The target was a bacterial DUF192 domain-containing protein, or possibly one domain of it, and the binder was an antibody Fv with heavy (HC) and light (LC) chains, each numbered sequentially.

Target sequence: MTVEVVNTRSAAMLSDRCKLATSIPARSVGLLNRSSLEEGEGLLIRPCSSVHSFFMRFPIDVLFLDKESRVLKMYTPLKQWRASSIVRGAKQTLELPAGTVARTGTQVGDVLHFHS

Starting design: VH: QVQLVQSGAEVKKPGASVKVSCKASGYTFTDHDIHWVRQAPGQGLEWMGTIDPKTGLTNYAQKFQGRVSMTRDTSTSTVYMELSSLRYEDTAVYYCARRMRIELGGTISTNYQALAYWGQGTLVTVSS VL: QSVLTQPASVSGSPGQSITISCTGTSSDVGRLVAVSWYQQHPGKAPKLMIYETSNRPSGVSSRFSGSKSGNTASLTISGLQAEDEADYYCFSLVLNKGNVFGGGTKLTVL

Here is the predicted structure of the unmutated complex.
């Protein structure tokens, strides 16, 4: 199942095919079995307060969100073979193709809307 | 028991400013954006903007950019909307409203711009 | 003119069904995000009737239903009753435009 992700301030679409990873297996796999993300793809990992890119085959944009989907911190991009800090207050993490944050003008403090 | 209680009616002269308050209760004040919506007599609803009570960040409709200021006081769970350089066409009922929360997990959507809770409205009359 | 276009008025007789449309006017087909519908009686604050295009809040009659096809959202009221006489507004986050109310529709029950 996929959802759309929209920035409520700018009304810009971040992803039109965002997948949800909520089970332990899905959260553990993440994007490790992928060779790329296409424009419009995304992955929401819930719960999540830190991420790593070990064994990743490409960089990604990472947004840490609180329980109300407010952006707390971003890595644009998180390069391969890196780890984020543990982000205080983060309850979920949104992973997007590298460059998505820049293209949409998304900022810390923005609130995201998830729509099916 | 979500409640939004607004300040009383006001009469202002053209060129003045008005500040309307909206006191929230029955939920964690900092969890949800507050929207401001106005309605001129006999007219439709007009979205003015939002304020995020946690951060104080605002998002204003282009029409009001430069004339509207939204603030909050977390210690009193109150948001304020101030409209300056008032004109006769600013005569309206001003509402504060809070969005409905839909948690992602058993549903697909979250943080909807569906305005489930409304204040009683504040009539602001601009008259000379 | 509003980015979201609604008919100015619609009418129906008790027991009939009516539909109120809400259409994006900027060629953003399928770009209405999470449409909600509001009922407003004279002198009262608006009441949320439909959220996320088709969902009813608790306490709203099942006579109210919502749908969307392409760039047009619709509110349908079945079994029309005198109390349904009111103004109706759609509201949406419109991609690349922001939060927008439709112009409103006056429903008259004859």

The site comprised strands bearing Val6, Arg46, Arg70, His113 and His115, together with loops spanning Thr8 to Met13 and Lys67 to Glu68. All structures and outcomes were computed, not measured.

The first trial changed HC Arg101, which formed a salt bridge with target Glu68, to Asn, and HC Leu104, which grazed target Phe114, to Ile. The variant was predicted to bind as well as the starting design, which remained the working design. Neither new residue made lasting contact, but HC Ile102 settled against Glu68, perhaps compensating.

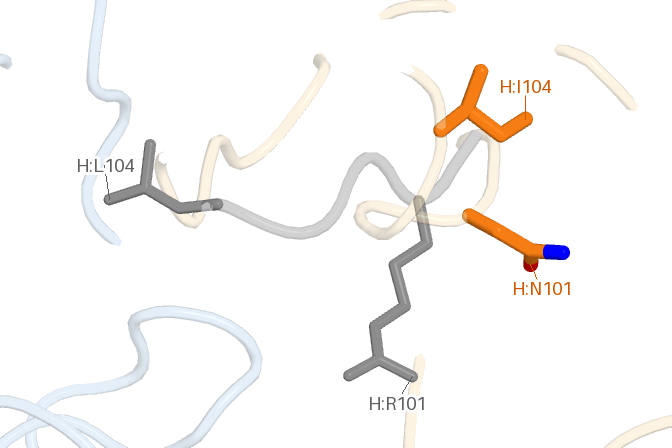
HC Arg101 to Asn and Leu104 to Ile, with old side chains gray and new ones orange; target residues, elsewhere blue, are too distant to appear. Each close-up shows one of several predicted models, with close polar atoms joined by dashes; some don't hold up in repeat predictions, and the text doesn't count them.

HC Asp31, paired with target Lys67 but close to the like-charged Glu68, was next changed to Lys, and HC Ser109, which brushed target Phe114, to Thr. These mutations left an equally good predicted binder. Both new residues touched the target only lightly, suggesting that the Asp31 salt bridge was dispensable.

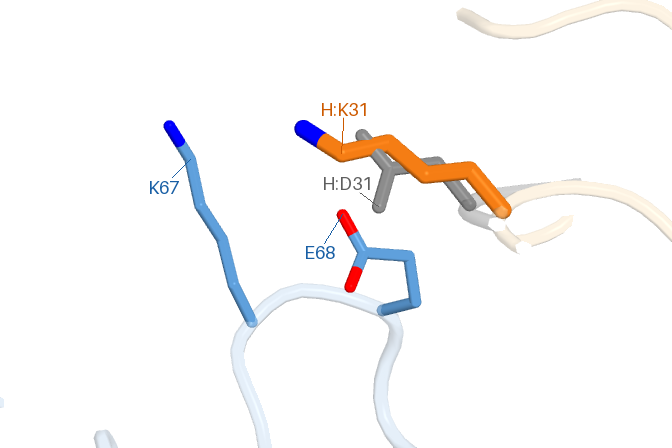
HC Asp31 to Lys, with target Lys67 and Glu68.

HC Arg101 to Tyr was combined with HC Asn111 to Lys; the asparagine had hydrogen-bonded to the target's Glu68 backbone and rested on Val111. Predicted affinity turned out lower. Tyr101 hydrogen-bonded to Glu68, while Lys111 lost the asparagine's contacts and approached target Arg70, where charge repulsion may have contributed.

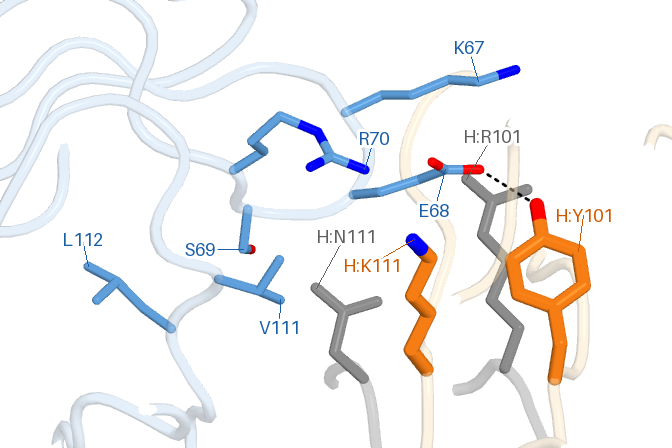
HC Asn111 to Lys and Arg101 to Tyr, with target Glu68, Arg70 and Val111.

HC Thr110, lying against target Phe114, became Glu, while LC Val33, against target Val6 and His115, became His. The variant was modelled as binding about as well as the working design. Glu110 formed a salt bridge with target Arg46, and His33 kept the valine's contacts while reaching Glu4 and His113. The cost of desolvating these polar groups may have offset their gains.

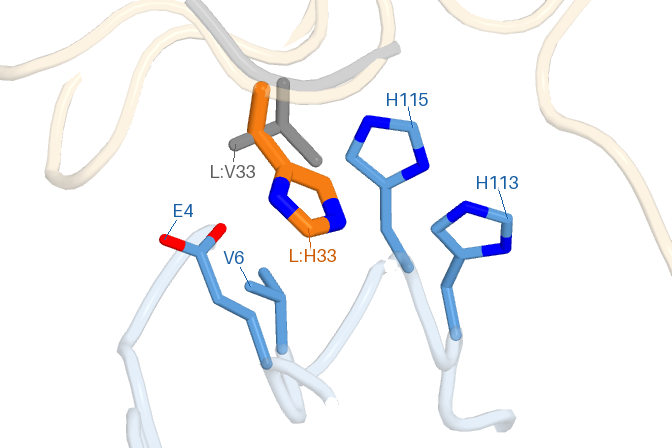
LC Val33 to His, with target Glu4, Val6, His113 and His115.

The fifth trial paired HC Ser109 to Arg with LC Asn96 to Phe, at a position whose backbone bonded to that of target Ala11. This left a weaker predicted binder. Phe96 preserved the bond and added contact with Ala12. Arg109 paired with target Glu68 but sat beside Arg46 and Lys67, a possibly unfavorable setting for another positive charge.

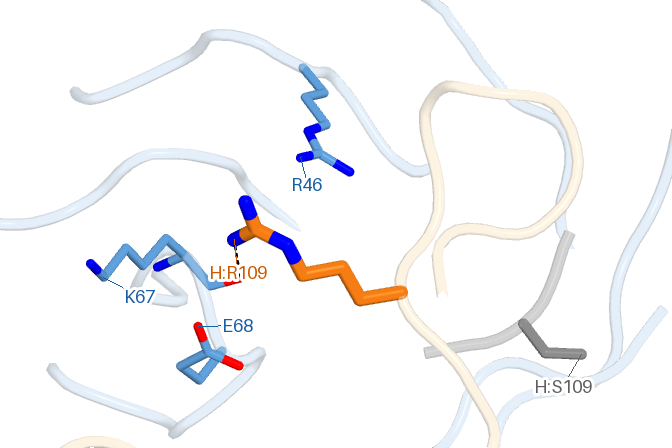
HC Ser109 to Arg, with target Arg46, Lys67 and Glu68.

HC Leu57, which lay against target Gly109, was changed to Glu alongside HC Leu104 to Ile. Computed affinity fell. Glu57 gave up that contact and placed its carboxylate near target Asp110. Since Ile104 had been tolerated earlier, Glu57 was the likelier cause.

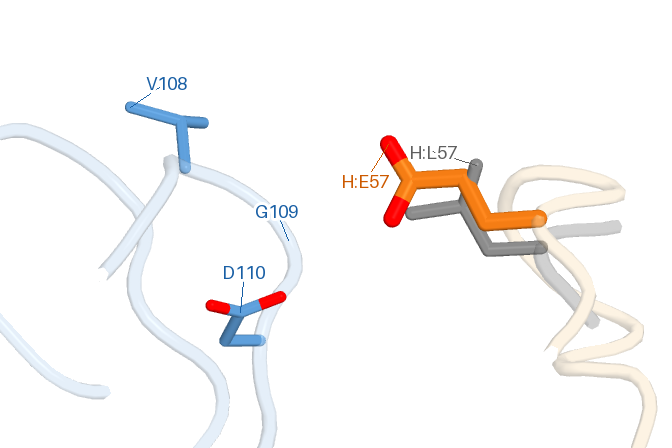
HC Leu57 to Glu, with target Gly109 and Asp110.

Tyrosine then replaced both HC Arg99, another salt-bridge partner of target Glu68, and HC Asn111. The variant was predicted to be a worse binder than the working design. Tyr99 found no stable partner, and Tyr111 leaned on Glu68 without the former hydrogen bond or Val111 contact. Either substitution could have been responsible.

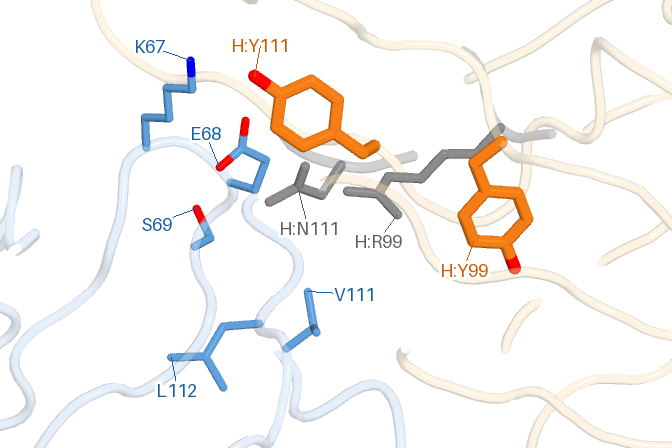
HC Asn111 to Tyr and Arg99 to Tyr, with target Glu68 and Val111.

HC Arg101 to Glu and HC Thr110 to Met altered the residues facing target Glu68 and Phe114, respectively. The binder was expected to be equally good. Glu101 made no steady contact and Met110 only grazed Phe114, while HC Ile102 again met Glu68. Tolerance of a charge reversal suggested that Arg101 was not essential.

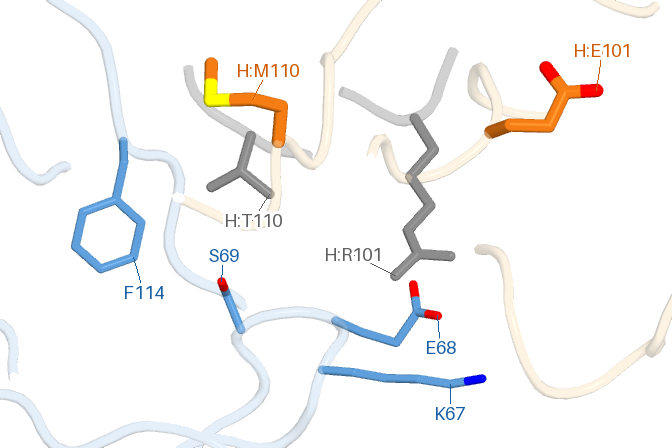
HC Thr110 to Met and Arg101 to Glu, with target Glu68 and Phe114.

Asparagine was introduced at LC Ala34, which skimmed target His113 and His115, and at LC Glu52, which hydrogen-bonded to His115. Predicted affinity was lower. Asn34 rested on His113, but the shorter, neutral Asn52 scarcely reached His115, making the lost hydrogen bond a plausible cause.

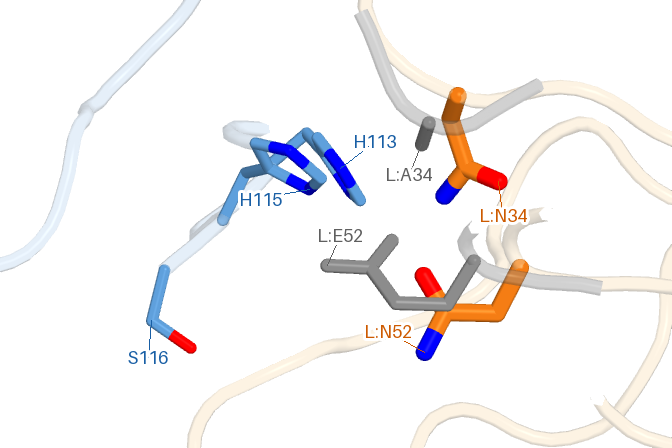
LC Glu52 to Asn and Ala34 to Asn, with target His113 and His115.

The tenth trial revisited HC Arg101 to Asn, now with Tyr in place of the lightly engaged HC Ser109. The variant matched the working design in predicted binding. Asn101 again lacked a partner, while Tyr109 lay against target Arg46 and Lys67, implying room there for a large uncharged side chain.

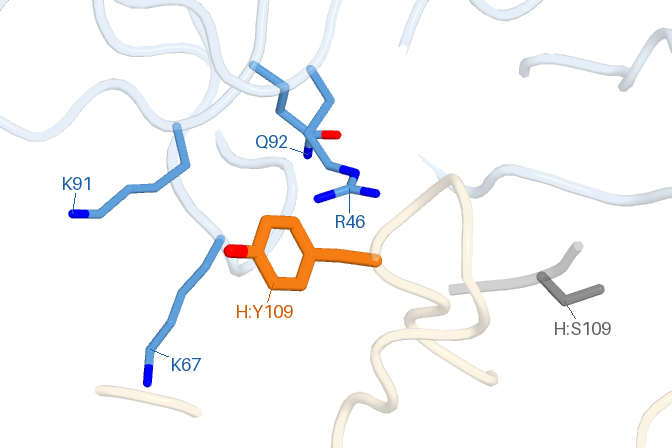
HC Ser109 to Tyr, with target Arg46, Lys67 and Gln92.

LC Ala34, beside the target histidines, became Met, and LC Asn96, bonded to target Ala11, became Gly. This left an equally strong binder in the model. Met34 contacted His113, and Gly96 retained the backbone bond, which apparently needed no side chain. HC Arg101 and Asn111 lost their bonds to target Glu68 without evident penalty.

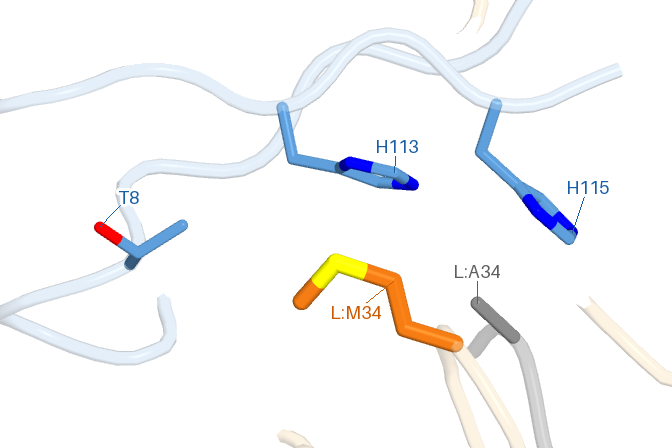
LC Ala34 to Met, with target His113 and His115.

HC Asn111, at target Glu68 and Val111, was changed to Ser, and LC Leu93, nestled against target Val6, Thr8 and Ala11, to Tyr. Predicted affinity turned out far lower. The complex could not be modelled reliably, so no contacts explained the result. Tyrosine may have crowded the leucine's niche, although the earlier Asn111 replacements had also accompanied losses.

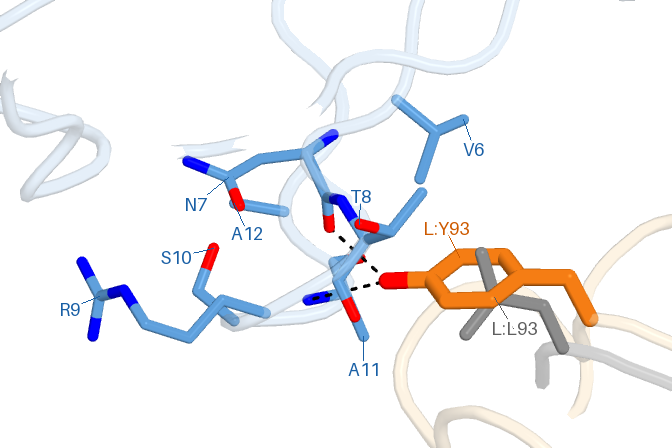
LC Leu93 to Tyr, with target Val6, Thr8 and Ala11.

HC Gly106 to Asp and HC Thr107 to Gly changed CDR-H3 residues that had no persistent contact with the target. The variant was predicted to be a better binder and became the working design. Neither new residue engaged the target steadily, but HC Ile108 now lay against target Arg46. Moving the glycine may have let the loop adopt a more suitable shape.

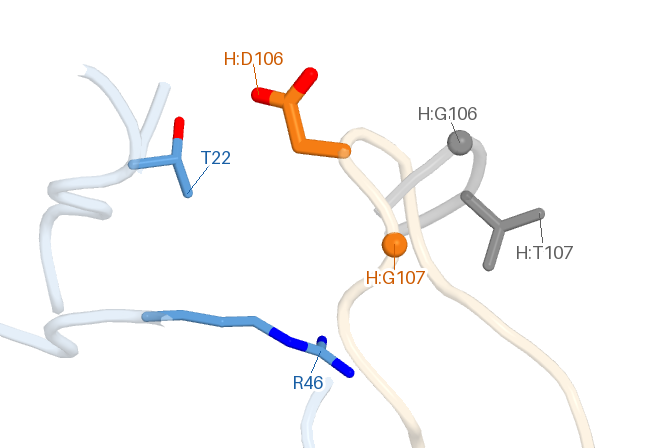
HC Thr107 to Gly and Gly106 to Asp, with target Thr22 and Arg46.

On this background, HC Pro53, without a regular partner, became His, and HC Ser109, now brushing target Lys67 and Glu68, became Ile. These mutations gave a stronger predicted binder and were both carried forward. His53 hydrogen-bonded to Glu68, while Ile109 lay against Lys67 and Glu68 and bonded backbone to backbone with Lys67. HC Asp31 lost both its Lys67 salt bridge and its unfavorable proximity to Glu68. Closer fit around this target loop probably helped, although neither mutation was tested alone.

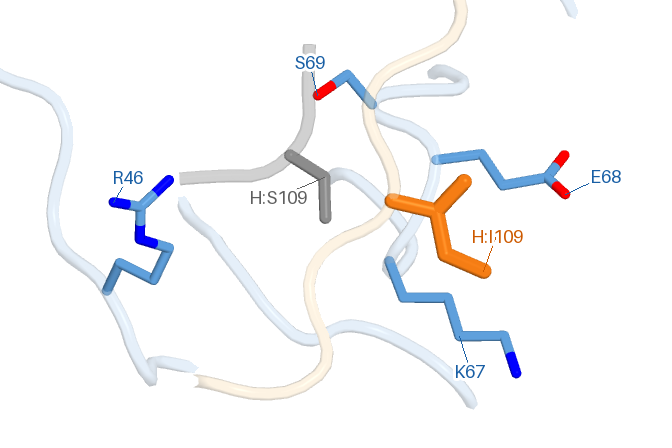
HC Ser109 to Ile, with target Arg46, Lys67 and Glu68.

HC Arg99, by now only grazing target Val111, was changed to Asp, and LC Gly30, which had no stable contact, to Ser. Computed affinity was essentially unchanged, and the working design was retained. Neither new residue engaged the target, consistent with both positions being peripheral in this pose.

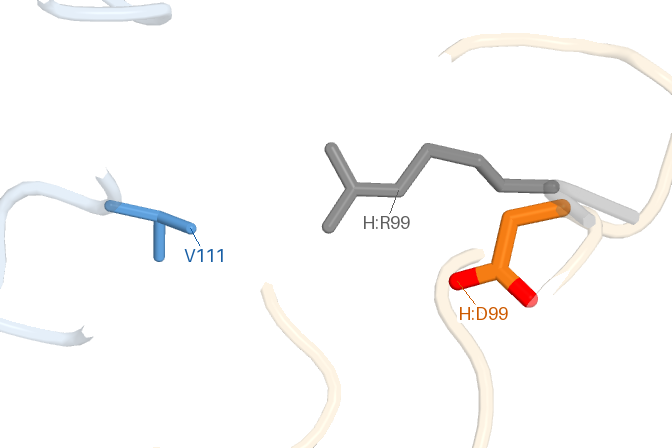
HC Arg99 to Asp, with target Val111.

The best design therefore carried HC Pro53 to His, Gly106 to Asp, Thr107 to Gly and Ser109 to Ile, and was predicted to bind far better than the starting design. Its interface was modelled with confidence and included a salt bridge from HC Asp106 to target Arg46, not evident when that mutation first appeared.

Final design: VH: QVQLVQSGAEVKKPGASVKVSCKASGYTFTDHDIHWVRQAPGQGLEWMGTIDHKTGLTNYAQKFQGRVSMTRDTSTSTVYMELSSLRYEDTAVYYCARRMRIELGDGIITNYQALAYWGQGTLVTVSS VL: QSVLTQPASVSGSPGQSITISCTGTSSDVGRLVAVSWYQQHPGKAPKLMIYETSNRPSGVSSRFSGSKSGNTASLTISGLQAEDEADYYCFSLVLNKGNVFGGGTKLTVL

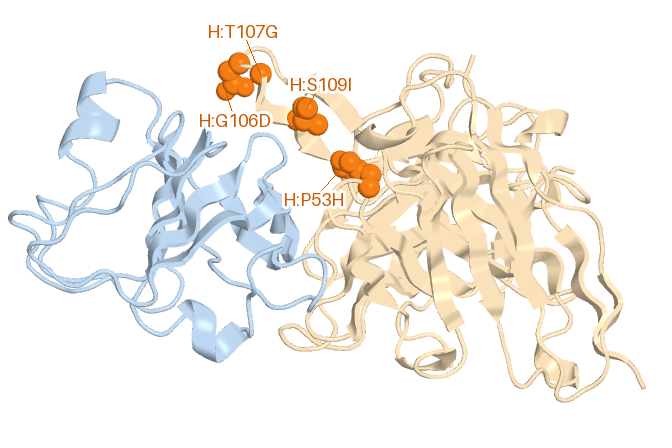
The final complex, with the target pale blue, the binder pale orange and side chains differing from the start as orange spheres.

Overall, the predictions favored a binder that fitted closely around target Arg46, Lys67 and Glu68, with aliphatic residues at HC 108 and 109, a hydrogen-bonding side chain at HC 53, and Asp–Gly at HC 106–107. HC Asp52 supplied an acidic partner for target Arg70. The patch around target Val6 was covered by modestly sized hydrophobic residues, LC Val33, Leu93 and Leu95, while LC Glu52 bonded to the target histidines and the LC 96 backbone to Ala11. HC Arg101 appeared replaceable, and additional salt bridges did not ensure improvement.

With the caution that mutations were always tested in pairs, the predictions favored retaining HC Leu57, HC Asn111, LC Glu52 and LC Leu93. They argued against an acid facing target Asp110, positive charge at HC 109 or 111 near the target's arginines, and a bulky aromatic ring at LC 93.